This is a computational design run for an 81-residue minibinder against a winged helix-turn-helix domain-containing protein from Pyrobaculum.

Target sequence: MDKLNNEHLLRLINQVFNDSIPWKIVKVLAQDHYGLTLRELARRVGVAPKTLYRHIERLEKAGVLEVHKPSPRIKLIKLTSKYLWVKDFLQLNPHGE

Starting binder, the first baseline: SEEKEEKEKAQEELLDRIAVLIDRGEVDAAFLLLLFLLSLLAKEKNFSASIAEKIRKVAVKLAKKMEEEERREEEEEEEEQ

This is the structural model for those sequences.
Amino acid sequence: MDKLNNEHLLRLINQVFNDSIPWKIVKVLAQDHYGLTLRELARRVGVAPKTLYRHIERLEKAGVLEVHKPSPRIKLIKLTSKYLWVKDFLQLNPHGE
Amino acid sequence: SEEKEEKEKAQEELLDRIAVLIDRGEVDAAFLLLLFLLSLLAKEKNFSASIAEKIRKVAVKLAKKMEEEERREEEEEEEEQ
Repeated sequence: MDKLNNEHLLRLINQVFNDSIPWKIVKVLAQDHYGLTLRELARRVGVAPKTLYRHIERLEKAGVLEVHKPSPRIKLIKLTSKYLWVKDFLQLNPHGE
Repeated sequence: SEEKEEKEKAQEELLDRIAVLIDRGEVDAAFLLLLFLLSLLAKEKNFSASIAEKIRKVAVKLAKKMEEEERREEEEEEEEQ
């Protein structure tokens, strides 16, 4: 019975922030296990790389995401473990399909 | 019961802080603190309807302000070019 309240809140949050670039970034990264390049993330979020870079910098500083460089030419962006709960949230709201 | 009251009080304090940040125009900080609150709530199976309603109100207000800030930043970038 009380489980319904949690599901309603999570659905509302996704609906309210659906067009928010930082929320889109978090959602896309939550679905990717290996990390994404800046170009691929920008494509999936639907914004220019310049716009995305501004938000990545802010989210990295806040500890929401992290940037890994497995090689000098490759930069992968991943969600930090603290925020992986978003993946479970998306499983409760399949609208993003 | 006393533990539940302490958790709810902490949640309300975070919500009050988020609201202050929104009013001050600190939309990035408010969004990040809301994400933190949601991460805490994700560990809980249940939280009160009062908390849910307060979250709804701040989320709607915050999303509107974030959209306005994004538009302003895009306009500033275009002027610099």

Everything said here about shapes, contacts and success is a structure prediction model's opinion of the interface; none of it was measured in a lab.

### L62K

The first candidate changes one residue in the binder's helix 3. In the baseline, L62 packs against F17, a phenylalanine on a helix of the target. The edit swaps that greasy side chain for a long, positively charged one.

The modelled interface deteriorates badly, and the baseline stays as it was. The model no longer settles on a way to dock the two proteins, so there are no new contacts to read for K62. The likely reason is polarity: a lysine's charge is poorly served against a phenylalanine, where leucine was at home.

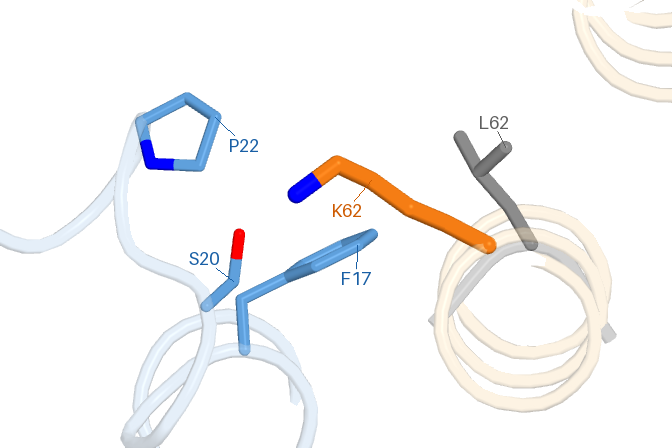
Close-up of L62K laid onto the earlier design's pose, with the old side chain in gray, the new one in orange and the target's F17, S20 and P22 in blue. Here and below, any dashes link polar atoms that lie close in one sampled model; a bond that most other predictions lack is treated as absent in the text.

### F31N/L35I/E70Q

Three edits arrive together. On helix 2, F31 packs on the target's F17, P22 and W23, and L35 packs on W23, V64 and Y83. On helix 3, E70 packs on I21, forms a salt bridge with R54 and hydrogen-bonds to H55. The candidate makes the first polar, reshapes the second and removes the charge from the third.

The result is a large predicted loss, so none of the three is kept. Once again the model finds no docking it trusts, and the new side chains can't be assigned contacts. Replacing a big aromatic with a small polar amide in a hydrophobic patch is a plausible contributor, but the candidate can't say which edit did the damage.

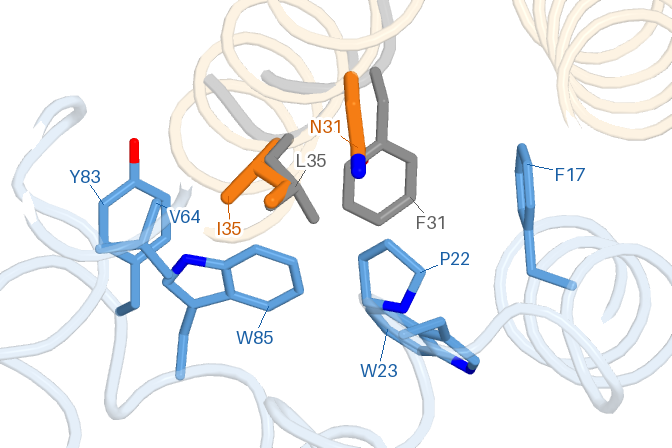
Close-up of F31N and L35I laid onto the earlier design's pose, with the target's F17, P22, W23, V64, Y83 and W85.

### E70V

This candidate tests position 70 alone. The baseline glutamate has three roles on the target: packing on I21, a salt bridge with R54 and a hydrogen bond to H55. Valine is shorter, uncharged and purely hydrophobic.

The modelled interaction becomes far weaker, and E70 stays. The predicted docking falls apart, leaving no contacts to compare. Here the loss belongs to a single edit. Valine can neither pair with an arginine nor hydrogen-bond to a histidine through its side chain, which probably explains much of the drop.

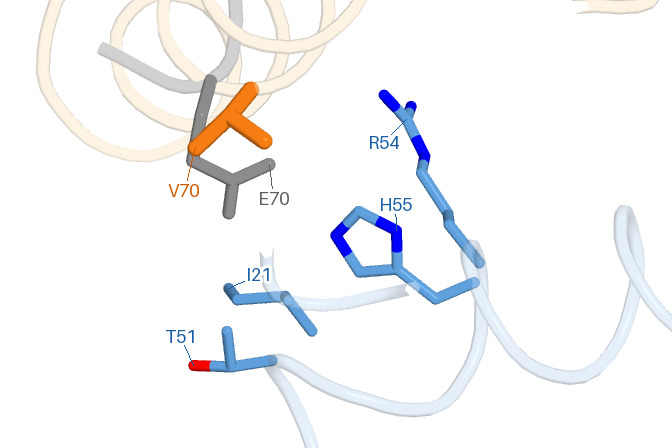
Close-up of E70V, with the target's I21, T51, R54 and H55.

### M66F

M66, also on helix 3, packs on the target's F17 and P22. The edit keeps the position hydrophobic but trades a flexible chain for a rigid aromatic ring.

There is a predicted loss, plain but not a collapse, and the baseline keeps its methionine. F66 still packs on P22 but no longer on F17. Elsewhere, the binder's F31 picks up the target's L59 and E69 forms a salt bridge with R58, while A42 lets go of W85 and A63 of V16. A stiffer, bulkier side chain may simply fit this spot less well than methionine does.

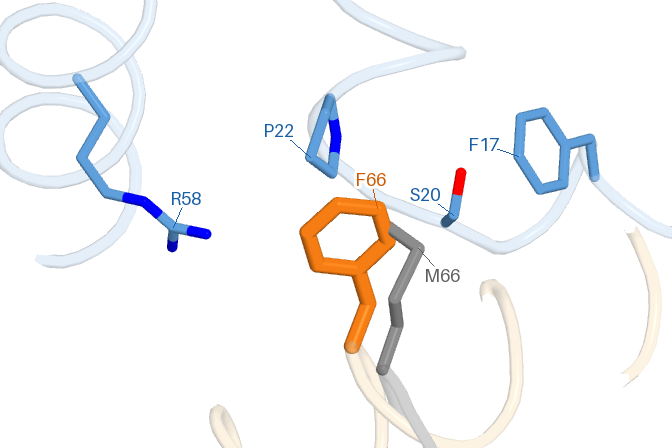
Close-up of M66F, with the target's F17, S20, P22 and R58.

### S39H

S39 sits on helix 2 and packs on the target's W85, a tryptophan near the end of the chain. The edit replaces this small polar residue with histidine, which is larger, aromatic and still able to hydrogen-bond.

The modelled interface improves, and S39H joins the baseline. H39 keeps the packing on W85 and adds a hydrogen bond to it. Nearby, N46 now packs on K3, and F47 packs on L4 and forms a backbone-to-backbone hydrogen bond with it. There are costs too: D28 loses its salt bridge with R58, F31 its packing on F17, and A42 its packing on W85. A side chain both aromatic and polar seems a good partner for a tryptophan, though the shifts elsewhere may share the credit.

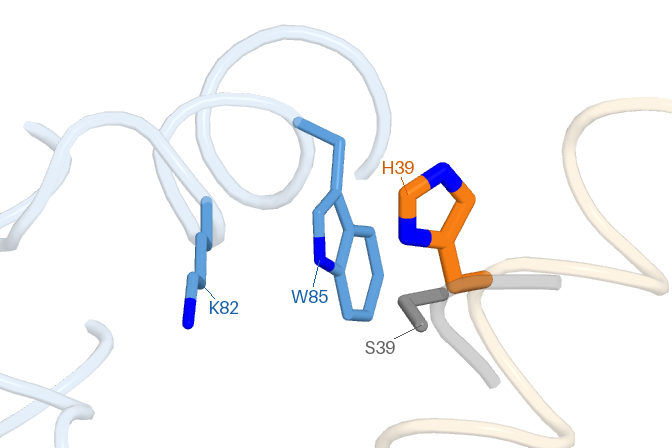
Close-up of S39H, with the target's K82 and W85.

### L32F/L34A/A52I

Three hydrophobic residues change size at once. On helix 2, L32 packs on the target's A62 and L34 on F17; on helix 3, A52 packs on L4. The candidate enlarges the first and third and shrinks the second.

The modelled interface deteriorates sharply, and all three edits are dropped. No trustworthy docking comes back, so the new contacts are unknown. Overfilling at one position, a gap at another, or both could be to blame; nothing here separates them.

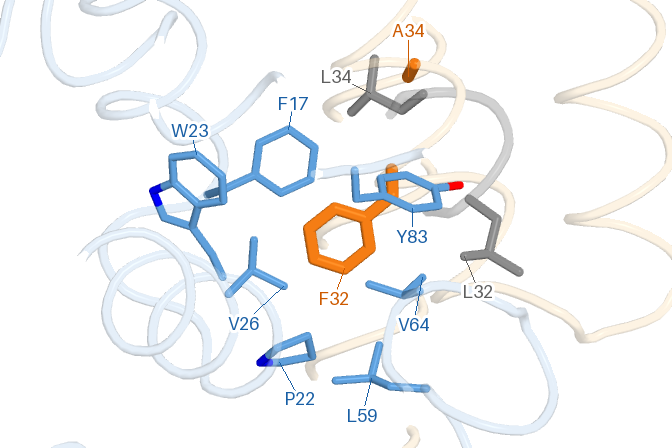
Close-up of L32F and L34A, with the target's F17, P22, W23, V26, L59, V64 and Y83.

### L35F

L35, in the middle of helix 2, packs on the target's W23 and Y83 in the current baseline. Phenylalanine keeps the position hydrophobic and adds bulk among residues that are already large and aromatic.

This is a large predicted loss, and L35 remains. The model can't place the two proteins together with any conviction. Since the side chain is still hydrophobic, polarity isn't the issue; size or shape is the likelier problem, with a ring crowding a site that leucine fills.

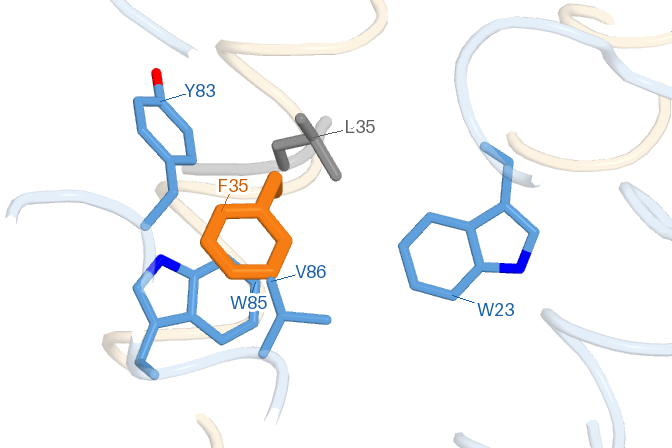
Close-up of L35F laid onto the earlier design's pose, with the target's W23, Y83, W85 and V86.

### H39I

This candidate returns to position 39, where the baseline's histidine packs on W85 and hydrogen-bonds to it. Isoleucine is hydrophobic and branched, with neither a ring nor a polar group.

The modelled interaction gets much weaker, so H39 is retained. The confident docking disappears, and with it any readable contacts for I39. Losing the side chain's polarity is a reasonable suspect, since both serine and histidine have it. That alone doesn't fully account for so large a drop.

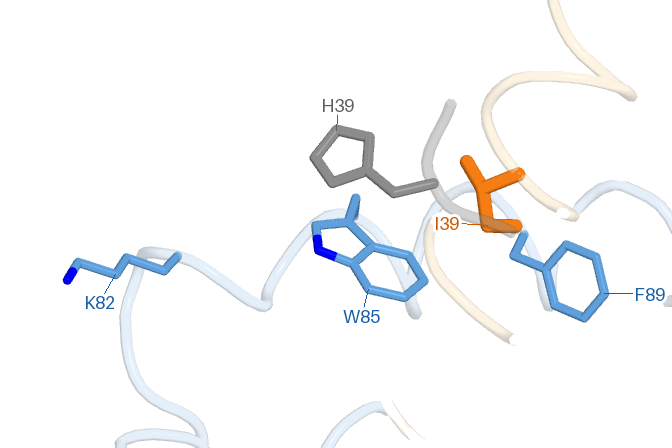
Close-up of H39I, with the target's K82, W85 and F89.

### F31M/H39W/A52S

Another triple. F31 packs on the target's P22 and W23, H39 packs on and hydrogen-bonds to W85, and A52 packs on L4. The candidate swaps one ring for a flexible chain, enlarges the second ring and makes the small alanine polar.

The predicted loss is large, and the baseline is unchanged. No dependable pose emerges, so the fate of each contact is hidden. Tryptophan is much bulkier than histidine and methionine lacks phenylalanine's ring, but the blame can't be divided among the three.

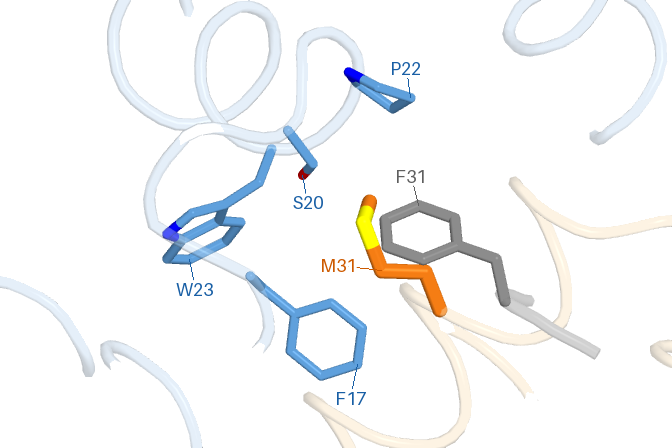
Close-up of F31M, with the target's F17, S20, P22 and W23.

### A59T

A59 is a small residue on helix 3, packing on the target's V16 and F17. Threonine adds a little bulk and a hydroxyl group.

The modelled interface deteriorates, though not drastically, and A59 stays. T59 still packs on both V16 and F17. There are even additions: F31 packs on F17, E44's backbone hydrogen-bonds to N6, and E77 packs on K50. The contacts therefore don't explain the result. One cautious guess is that a polar hydroxyl is a poor match for two hydrophobic neighbours.

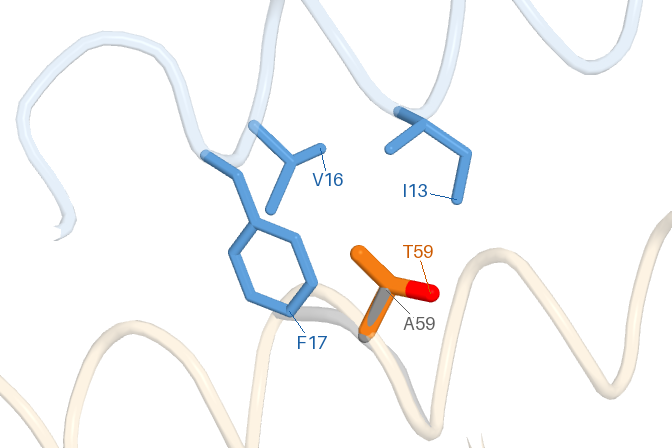
Close-up of A59T, with the target's I13, V16 and F17.

### F36D

F36 is on helix 2 but has no steady contact with the target, which makes it a large hydrophobic residue without a clear job at the interface. Aspartate is smaller and negatively charged.

The modelled interface improves, and F36D is carried forward alongside S39H. D36 comes only marginally near the target's K82 and Y83, and A52 gives up its packing on L4. So the gain doesn't come from a richer set of contacts. A negative charge in the neighbourhood of a lysine is favorable in principle, and that may help a little.

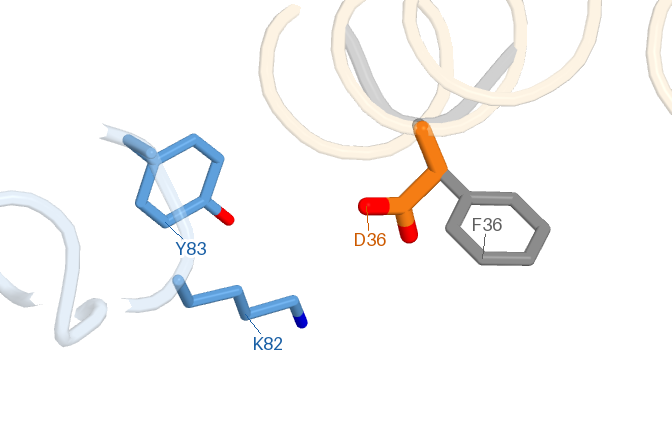
Close-up of F36D, with the target's K82 and Y83.

### L34F

L34 on helix 2 packs on the target's F17. The edit puts a larger, aromatic side chain in its place.

The modelled interface holds level, and the baseline keeps leucine. F34 packs on F17 and reaches I13 as well. L38 also gains W23, A52 regains L4, and A63 picks up V16. These extra contacts bring no predicted benefit. What the position seems to need is a hydrophobic side chain, and either of these two supplies it.

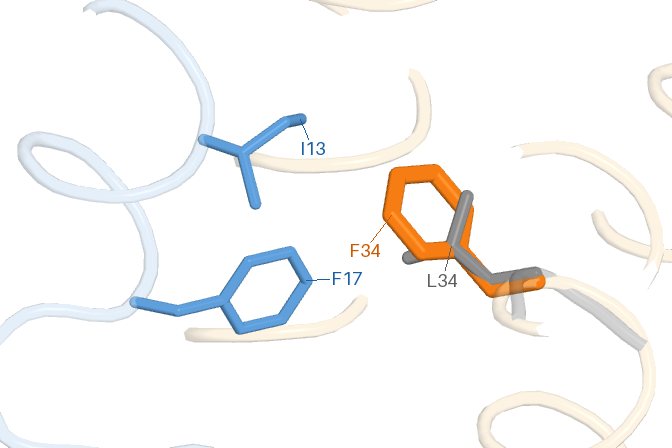
Close-up of L34F, with the target's I13 and F17.

### E70T

Position 70 again, where glutamate packs on I21, bridges to R54 and hydrogen-bonds to H55. Threonine is shorter and uncharged, but it can still hydrogen-bond.

The modelled interaction weakens greatly, and glutamate stays. T70 packs on H55 and keeps the hydrogen bond to it, but the contacts with I21 and R54 are gone. D28 now packs on R58, F31 adds V26 and L59, and I55 loses L9. Holding on to the histidine is evidently not enough; the missing negative charge beside R54 is the likeliest cause.

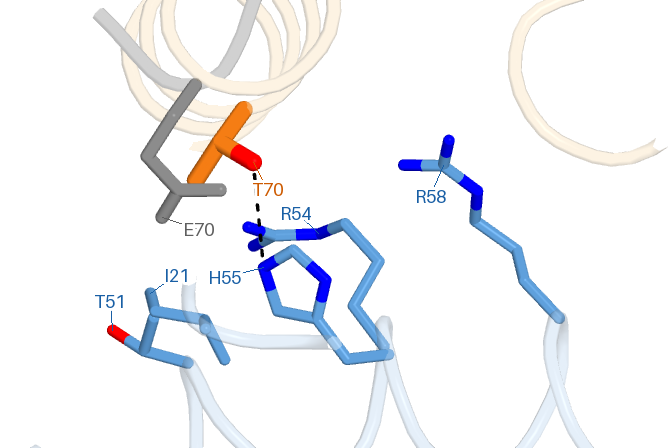
Close-up of E70T, with the target's I21, T51, R54, H55 and R58.

### A63G/E73L/E77D

This candidate makes three edits along helix 3. A63 packs on F17. E73 packs on R54 and forms salt bridges with R54 and R58. E77 packs on K50 and bridges to R54. The edits trim the alanine, remove the charge at 73 and shorten the acid at 77.

There is a plain predicted loss, and none of the edits is kept. G63 only grazes F17. L73 still packs on R54 but has no salt bridges, while D77 bridges to both K50 and R54. Giving up an acid that faces two arginines looks costly, though the weakened contact at 63 may contribute and the edits weren't separated.

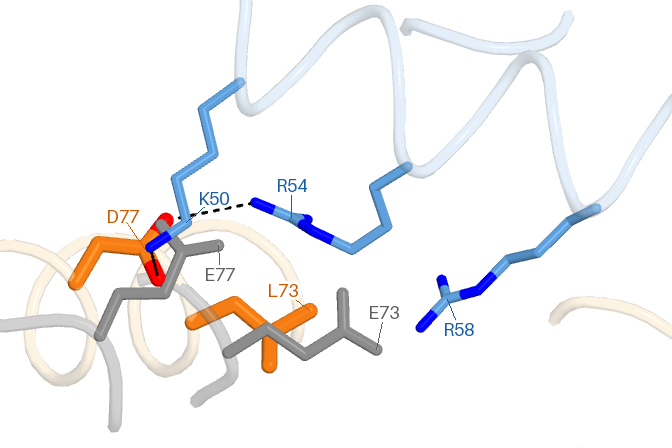
Close-up of E73L and E77D, with the target's K50, R54 and R58.

### E70Q

Glutamine is nearly the same size as glutamate but carries no charge, so this is a fairly clean test of what charge does at position 70. The baseline contacts are the familiar ones: I21, R54 and H55.

The modelled interface deteriorates, less severely than with valine or threonine, and E70 stays. Q70 keeps the packing on I21 and the hydrogen bond to H55; only the salt bridge with R54 is lost at this position. D28 also packs on R58, and F31 on V26 and L59. With size almost constant, the lost charge is the natural explanation.

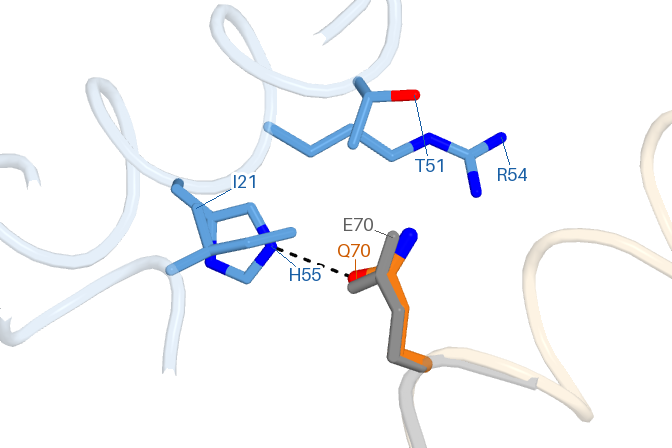
Close-up of E70Q, with the target's I21, T51, R54 and H55.

### L38Y

L38 on helix 2 packs on the target's L9, I13 and W85, a hydrophobic trio. Tyrosine is larger and aromatic, and has a polar hydroxyl.

This is a large predicted loss, and leucine remains. Y38 packs on the same three residues, so the contacts don't show what went wrong. The extra bulk, or a hydroxyl among hydrophobic side chains, could be responsible.

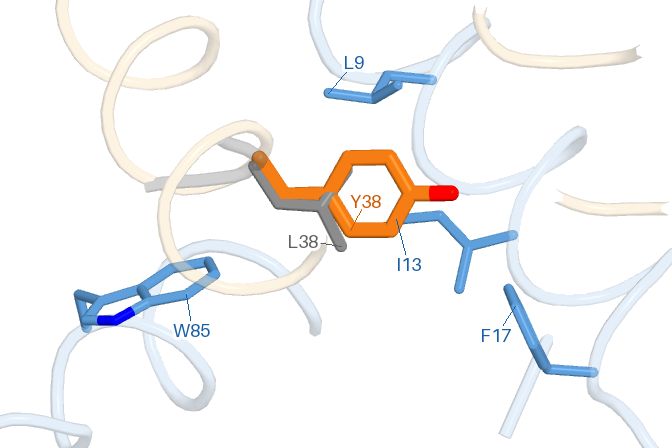
Close-up of L38Y, with the target's L9, I13, F17 and W85.

### A42T/K45G/V60K

Three edits are spread over the binder. A42, on helix 2, makes a backbone hydrogen bond to N6. K45, in the loop that follows, lies at the edge of L4, N5 and N6. V60, on helix 3, packs on V16. They become threonine, glycine and lysine.

The modelled interface improves, and all three edits enter the baseline together. T42 keeps the backbone hydrogen bond and now packs on N6 and F89. G45 stays at the fringe of the same three residues, and K60 still packs on V16. F31 gains F17, V26 and L59, while F47 loses N5, I55 loses L9 and A59 loses F17. Threonine's added size may account for its new packing, but the overall gain belongs to the trio.

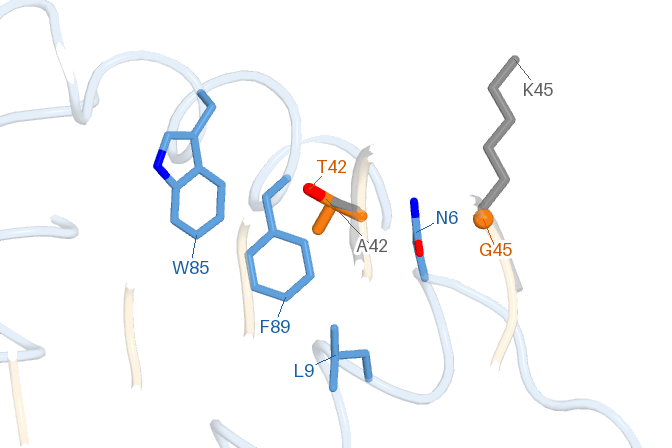
Close-up of A42T and K45G, with the target's N6, L9, W85 and F89.

### T42V

The baseline's T42 packs on N6 and F89, and its backbone hydrogen-bonds to N6. Valine has a similar size and shape but no hydroxyl.

The modelled interface is essentially unchanged, and threonine stays. V42 keeps every one of those contacts and adds packing on W85. The hydroxyl therefore seems to matter little here, which fits a hydrogen bond that comes from the backbone.

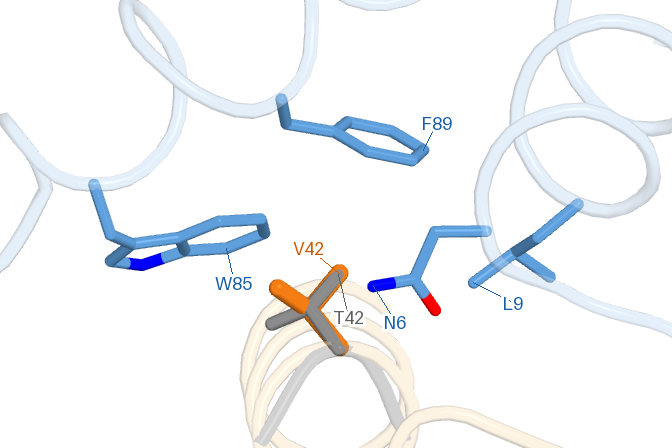
Close-up of T42V, with the target's N6, L9, W85 and F89.

### E70D

The last candidate keeps the acid at position 70 but shortens it. Glutamate packs on I21, bridges to R54 and hydrogen-bonds to H55.

The modelled interaction comes out about as strong as before, and the baseline keeps E70. D70 retains only the hydrogen bond to H55, so the tally of contacts would have suggested something worse. Aspartate does preserve the negative charge, which may still favor the nearby arginine without forming a salt bridge in the model.

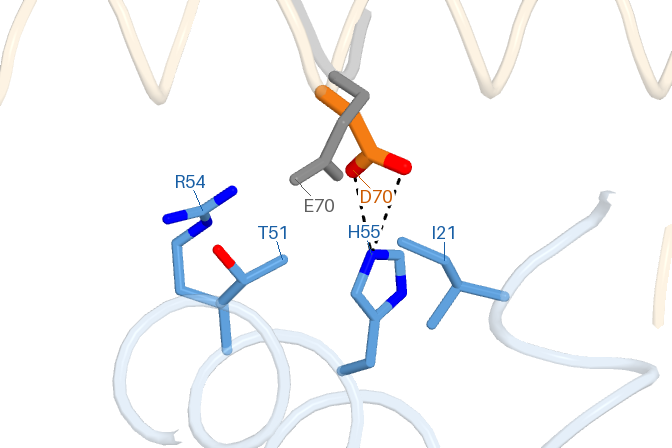
Close-up of E70D, with the target's I21, T51, R54 and H55.

### Where the design ends up

The best design is therefore the start plus S39H, F36D and A42T/K45G/V60K. Its modelled interface is far better than the starting one, and the predicted docking is confident.

Final binder: SEEKEEKEKAQEELLDRIAVLIDRGEVDAAFLLLLDLLHLLTKEGNFSASIAEKIRKVAKKLAKKMEEEERREEEEEEEEQ

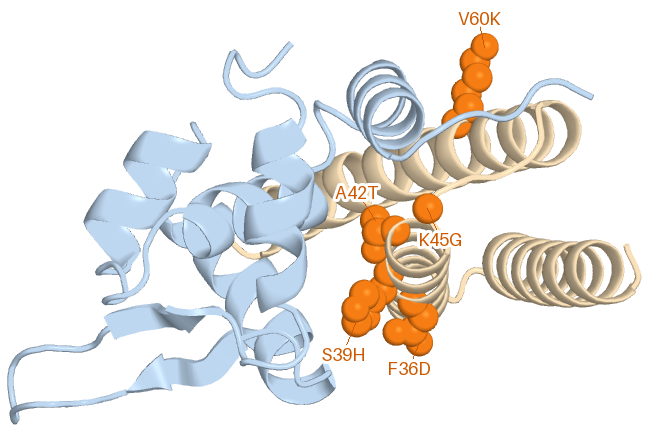
The whole final complex, with the target in pale blue, the binder in pale orange and the side chains that differ from the start as orange spheres.

### What this target wants from a binder

The predictions favor a hydrophobic core flanked by acids. On helix 2, F31, L34, L35 and L38 cover the target's F17, W23, Y83, L9, I13 and W85; on helix 3, L62 and M66 cover F17 and P22. Leucine is the safest choice at 35, 38 and 62, where phenylalanine, tyrosine and lysine respectively bring large predicted losses. Position 34 accepts phenylalanine as readily as leucine. Methionine beats phenylalanine at 66, and alanine beats threonine at 59. Keeping F31 is prudent, though its replacements were only tried in company.

The acids face the target's basic patch of K50, R54 and R58. At position 70 a negative charge is what counts: aspartate matches glutamate, while glutamine, threonine and valine all fall behind. E73 and E77 also form salt bridges there, and the one candidate that altered both did worse, with a third edit alongside.

Against W85, histidine at 39 is favored over serine and isoleucine. In the final model it packs on the tryptophan without the earlier hydrogen bond, so that bond shouldn't be given all the credit. Position 42 takes threonine or valine equally well. Aspartate at 36 is better than an idle phenylalanine, while glycine at 45 and lysine at 60 are supported only as part of a successful trio.

The things to avoid are charge against F17, extra bulk at 35 or 38, and loss of the acid facing R54. Contact counts also deserve caution: L38Y kept its contacts and fared far worse, while E70D lost two and held level.